The target is a RelE/ParE family toxin from a type II toxin-antitoxin system of Parabacteroides. Its binding site comprises a helix and nearby loops and strands.

Target sequence: MVKPLNPTWLPQAKKQLKEIYTFYKSMSNGKVVRKRIDPIIDAANCLVSQPLMGKVEIVDPKNKQVFRSFVVGDYKIIYYIRKDIIKIAAIFDCRQNPSNLNKMLKL

Starting nanobody (VHH): QWQLVESGGGLVQAGGSLRLSCTASGFSISTYHMGWYRQTAGNEREWVAFISTRGNAFYADSVKGRFTISRDNAKNTVYLQMNSLKPEDTAVYYCAAIRPGSNERSWGQGTPVTVSS

Numbering is sequential along each chain, not by an antibody scheme. Contacts name the binder residue first, then its target partners. None of these nanobodies has been made or assayed, so all structures and outcomes are predictions.

## Arg105Lys

What does Arg105Lys in CDR3 do to the starting design?

Result: Predicted binding is improved, and this mutant becomes the current lead. Lysine keeps arginine's hydrogen bond to the backbone of target Ser49 and adds one to Gln50. Binder Tyr37 also gains packing against Gln50, and Ile98 and Asn103 against Ser49.

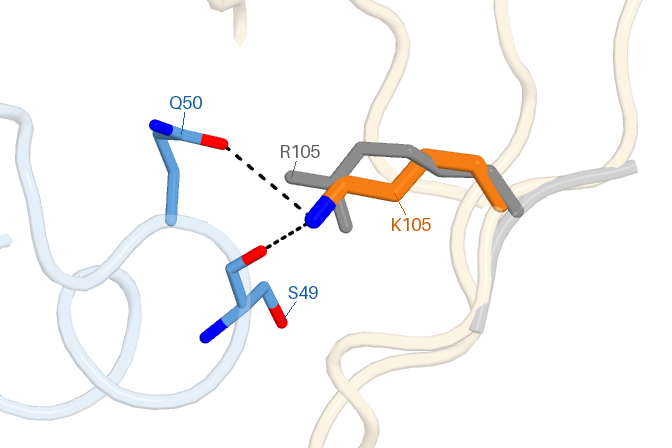
Arg105Lys, with the old side chain gray, the new one orange, and target Ser49 and Gln50 blue. Dashes in these pictures mark polar contacts in a single prediction; some don't hold up in repeat predictions, and the text doesn't count them.

## Phe58Leu

How does Phe58Leu in CDR2 fare?

Result: The predicted effect is negative. Leucine retains the ring's contacts with target Ala43 and Phe70 and adds Cys46, but binder Phe50 and Ser102 lose interactions with Ser49, which may outweigh the gains.

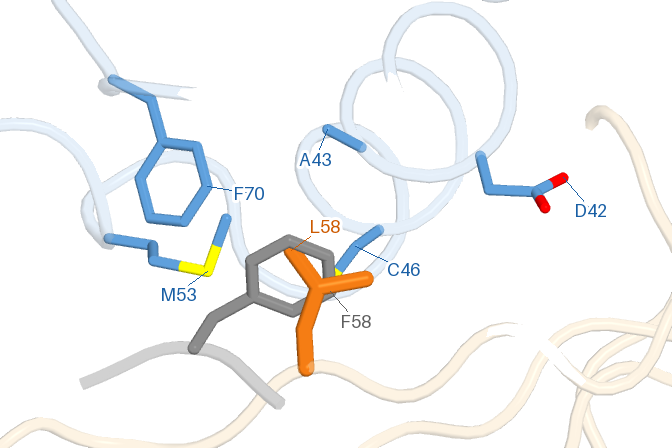
Phe58Leu beside target Ala43, Cys46 and Phe70.

## Asn56Tyr

What follows from Asn56Tyr in CDR2?

Result: Predicted binding is reduced. A hydrogen bond to target Asp42 gives way to packing against Pro39 and Asp42. The carboxylate probably prefers a compact donor, even though binder Arg54 gains a salt bridge to Asp38.

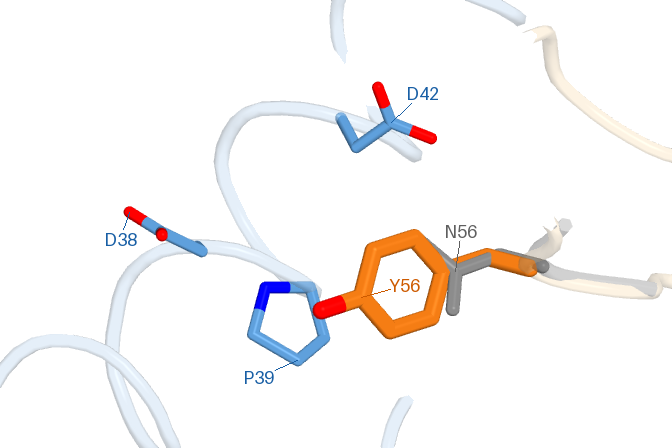
Asn56Tyr with target Asp38, Pro39 and Asp42.

## Phe50Leu and Phe58Asp

What if CDR2 takes both Phe50Leu and Phe58Asp?

Result: The modelled interface deteriorates sharply, leaving no reliable pose. In the lead, Phe50 covers target Cys46, Ser49, Gln50 and Met53, while Phe58 covers Ala43 and Phe70. Removing both rings and adding charge probably suits this largely nonpolar patch poorly.

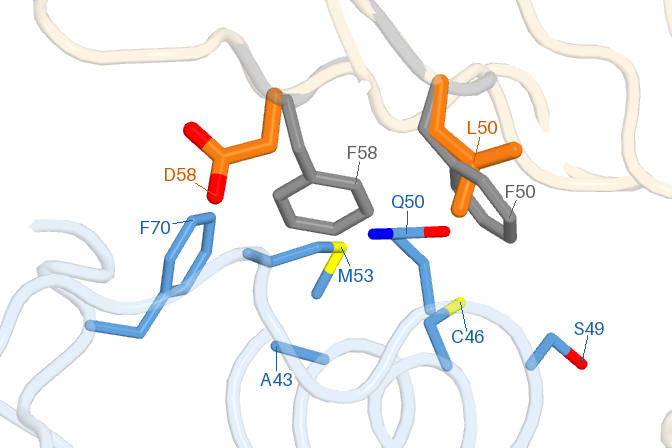
Phe50Leu and Phe58Asp laid onto the earlier pose, near target Ala43, Cys46, Met53 and Phe70.

## Arg54Leu

Does Arg54Leu in CDR2 make a difference?

Result: Predicted binding is essentially unchanged. Leucine rests against target Asp42 much as arginine does, and the lead keeps Arg54.

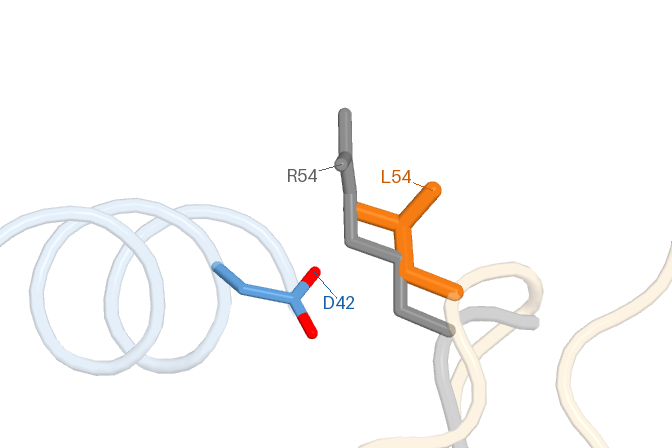
Arg54Leu next to target Asp42.

## Ser52Lys and Phe58Met

How do Ser52Lys and Phe58Met act together in CDR2?

Result: The pair is predicted to be strongly deleterious, and the mutant cannot be placed with confidence. Lysine may be too long for the spot where serine hydrogen-bonds to target Asp42, or methionine may substitute poorly for the ring against Ala43 and Phe70.

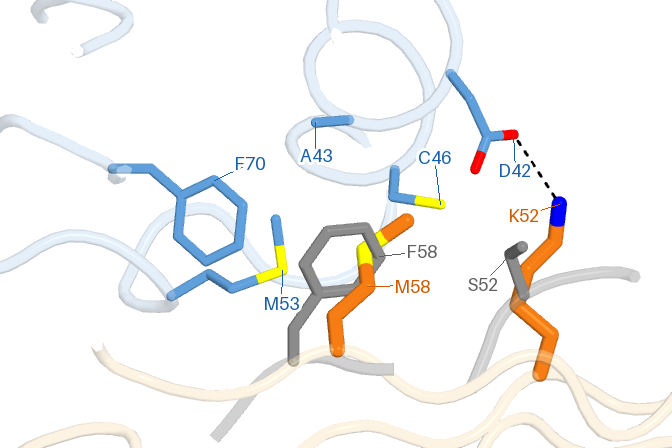
Ser52Lys and Phe58Met with target Asp42, Ala43 and Phe70.

## Ser102Gly

What comes of Ser102Gly in CDR3?

Result: The modelled interface improves, and the replacement joins the current lead. Serine's backbone hydrogen bond to target Ser49 disappears, and glycine only grazes Val48. The binder shifts, however, bringing Trp47 against Cys46, Ser52 against Asp42 and Arg54 against Asp38. Glycine's flexibility may permit this new seating.

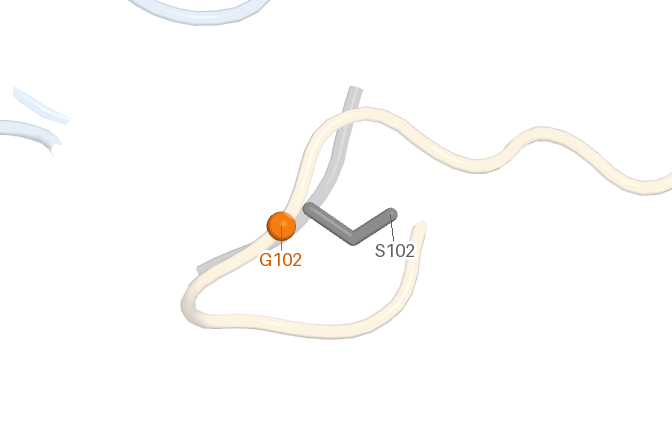
Ser102Gly, with the old binder laid onto the new pose.

## Ser52Tyr

What is the effect of Ser52Tyr in CDR2?

Result: Predicted binding is greatly reduced, with no dependable pose. Serine both nestles against target Asp42 and hydrogen-bonds to it, so an aromatic ring probably lacks room.

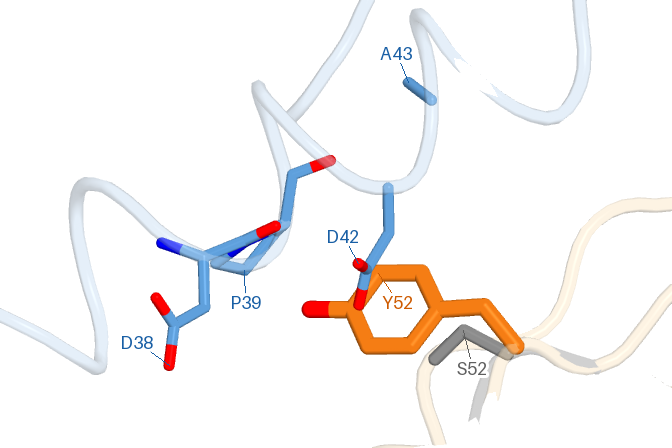
Ser52Tyr laid onto the earlier pose, near target Asp38, Pro39, Asp42 and Ala43.

## Arg54Ser

How does Arg54Ser in CDR2 compare with the lead?

Result: It is computed to be highly unfavorable, and no trustworthy pose emerges. In the current lead, Arg54 forms salt bridges with target Asp38 and Asp42, which a short, neutral serine cannot supply. The earlier lead lacked these bridges, perhaps explaining its tolerance of leucine.

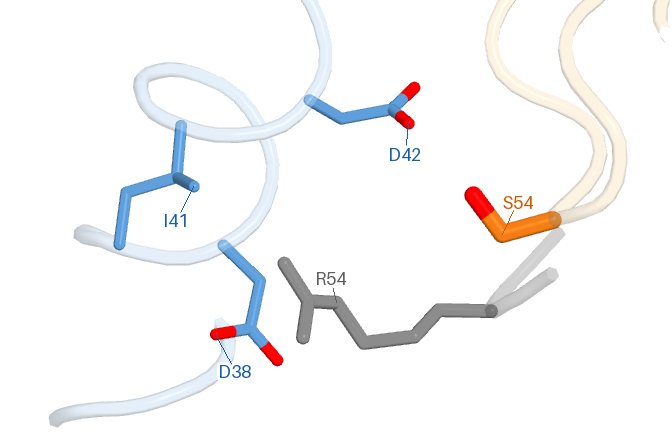
Arg54Ser with target Asp38, Ile41 and Asp42.

## Gly101Thr

What happens with Gly101Thr in CDR3?

Result: The predicted effect is strongly negative. Glycine only brushes target Asn6, whereas threonine lies against Leu5, and binder Ile98 gains contact with Ser49. These contacts do not explain the decline.

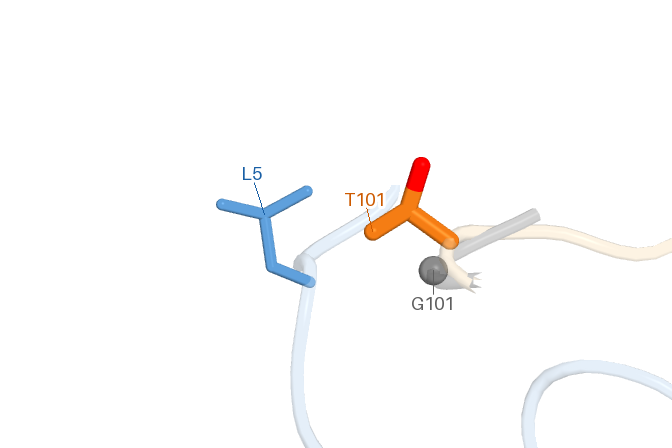
Gly101Thr near target Leu5, with the old binder laid onto the new pose.

## Arg54His and Asn56Leu

What do Arg54His and Asn56Leu do jointly in CDR2?

Result: The modelled interface deteriorates markedly. His54 hardly reaches target Asp42, and both salt bridges vanish. Leu56 rests on Ala43 instead of hydrogen-bonding to Asp42, and in the shifted pose binder Ser52 loses its bond too. Dismantling this polar network is the likely cost.

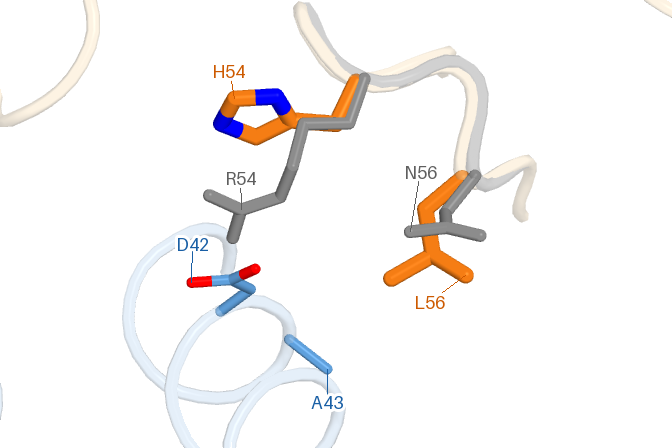
Arg54His and Asn56Leu near target Asp42 and Ala43, with the old binder laid onto the new pose.

## Arg54Ile

Where does Arg54Ile in CDR2 leave the design?

Result: This replacement is predicted to be severely deleterious. Isoleucine touches target Asp42 but cannot pair with either aspartate's charge. The pose moves, and extra packing by binder Phe50 apparently fails to compensate.

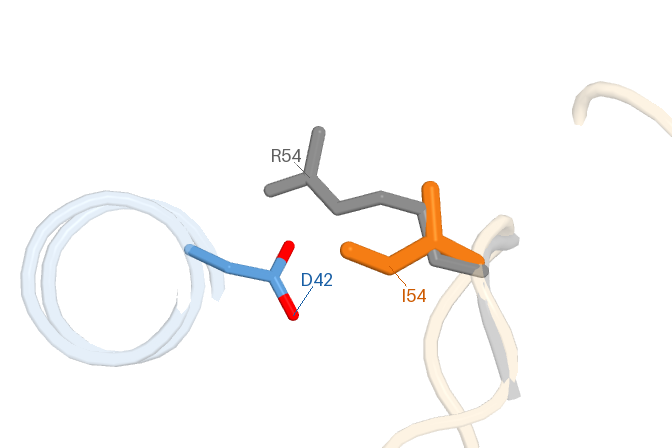
Arg54Ile near target Asp42, with the old binder laid onto the new pose.

## Gly101Trp and Asn103Arg

What if CDR3 carries Gly101Trp and Asn103Arg?

Result: The pair is computed to be favorable, and both enter the current lead. Where glycine made scant contact, tryptophan spreads over target Pro7, Ile41, Ala44, Asn45 and Val48, and its backbone hydrogen-bonds to Asn45. Position 103 keeps Val48 and trades Ser49 for Asp84, while binder His33 gains a hydrogen bond to Asn45. Covering this mostly nonpolar surface plausibly helps, although neither replacement is tried alone.

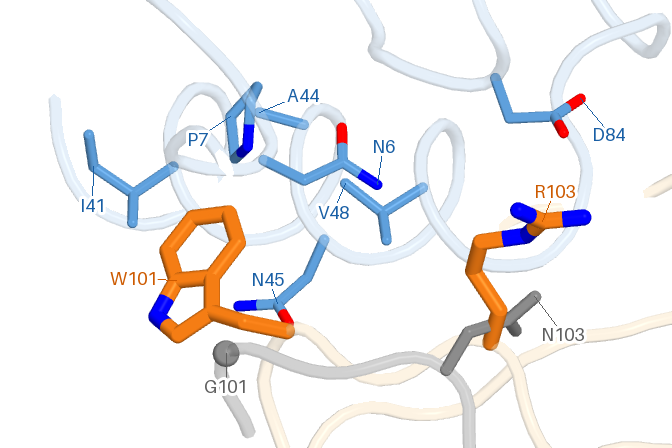
Gly101Trp and Asn103Arg with target Pro7, Ile41, Ala44, Asn45, Val48 and Asp84.

## Arg54His and Asn56Leu revisited

How do Arg54His and Asn56Leu behave alongside the new CDR3?

Result: Predicted binding is again greatly reduced. The pose shifts, and neither position holds a steady contact, forfeiting the bonds to target Asp38 and Asp42. The new CDR3 contacts seem unable to stand in for them.

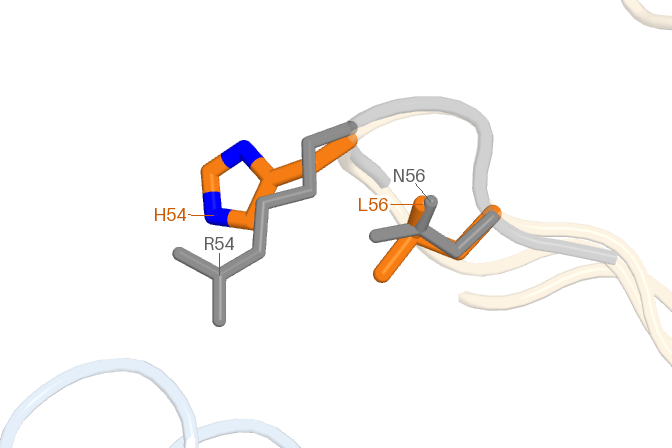
Arg54His and Asn56Leu, with the old binder laid onto the new pose.

## Arg103Ile

What does Arg103Ile in CDR3 change?

Result: It is predicted to be roughly neutral, and Arg103 stays. Arginine lies against target Val48 and Asp84, while isoleucine only skims Asn6, Val48 and Ser49. This suggests that Trp101 supplies most of the earlier pair's benefit.

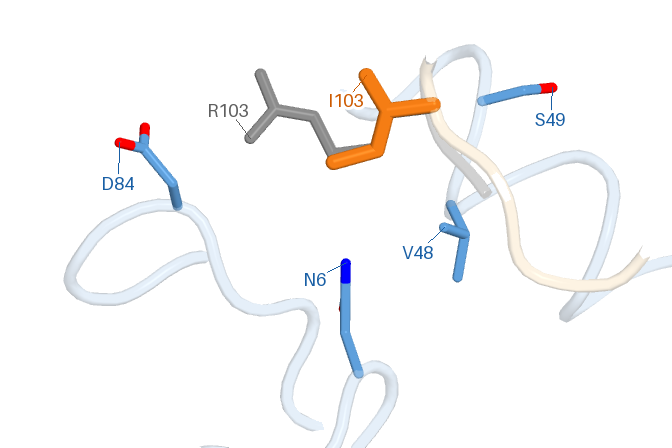
Arg103Ile with target Asn6, Val48, Ser49 and Asp84.

## Pro100Thr

How does the design respond to Pro100Thr in CDR3?

Result: The mutant is computed to be very unfavorable. Proline only grazes target Asn45, and threonine Ser49, yet the pose shifts: binder His33 loses its hold on Asn45, and Trp47 on Cys46. Proline's rigid ring may keep the loop in shape.

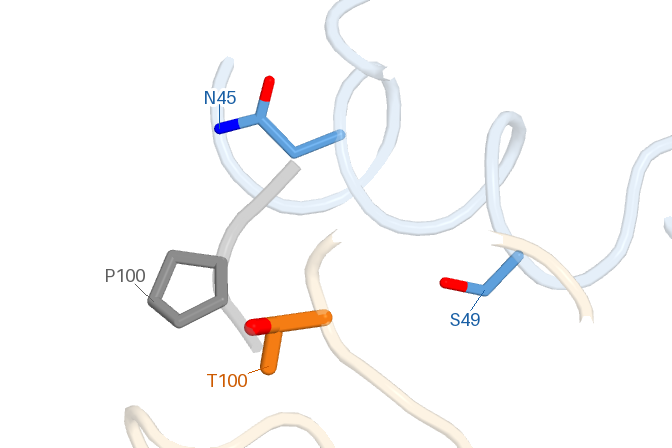
Pro100Thr with target Asn45 and Ser49.

## What does this target want from a binder?

The best design combines Gly101Trp, Ser102Gly, Asn103Arg and Arg105Lys. Its predicted binding is greatly improved over the start, and its interface is modelled with confidence.

Final sequence: QWQLVESGGGLVQAGGSLRLSCTASGFSISTYHMGWYRQTAGNEREWVAFISTRGNAFYADSVKGRFTISRDNAKNTVYLQMNSLKPEDTAVYYCAAIRPWGREKSWGQGTPVTVSS

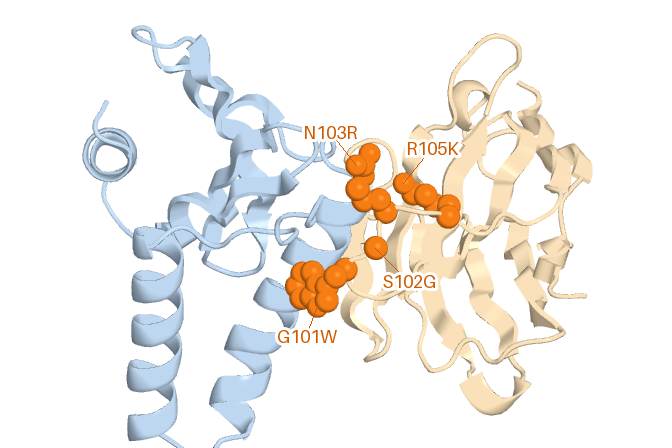
The final complex, with the target pale blue, the binder pale orange and the changed side chains as orange spheres.

The predictions favor a polar CDR2 cluster facing target Asp38 and Asp42: a small hydrogen-bonding serine at 52, a positive arginine at 54 and a compact amide at 56. Beside it, they favor aromatic Trp47, Phe50 and Phe58 around target Cys46, with hydrogen bonds from His33 to Asn45 and from Tyr37 to Gln50.

In CDR3, they favor proline at 100, a broad aromatic side chain at 101, glycine at 102 and lysine at 105, while 103 accepts arginine or isoleucine. They argue against bulk at 52, replacing the CDR2 phenylalanines, threonine at 100 or 101, and giving up established bonds to the two target aspartates.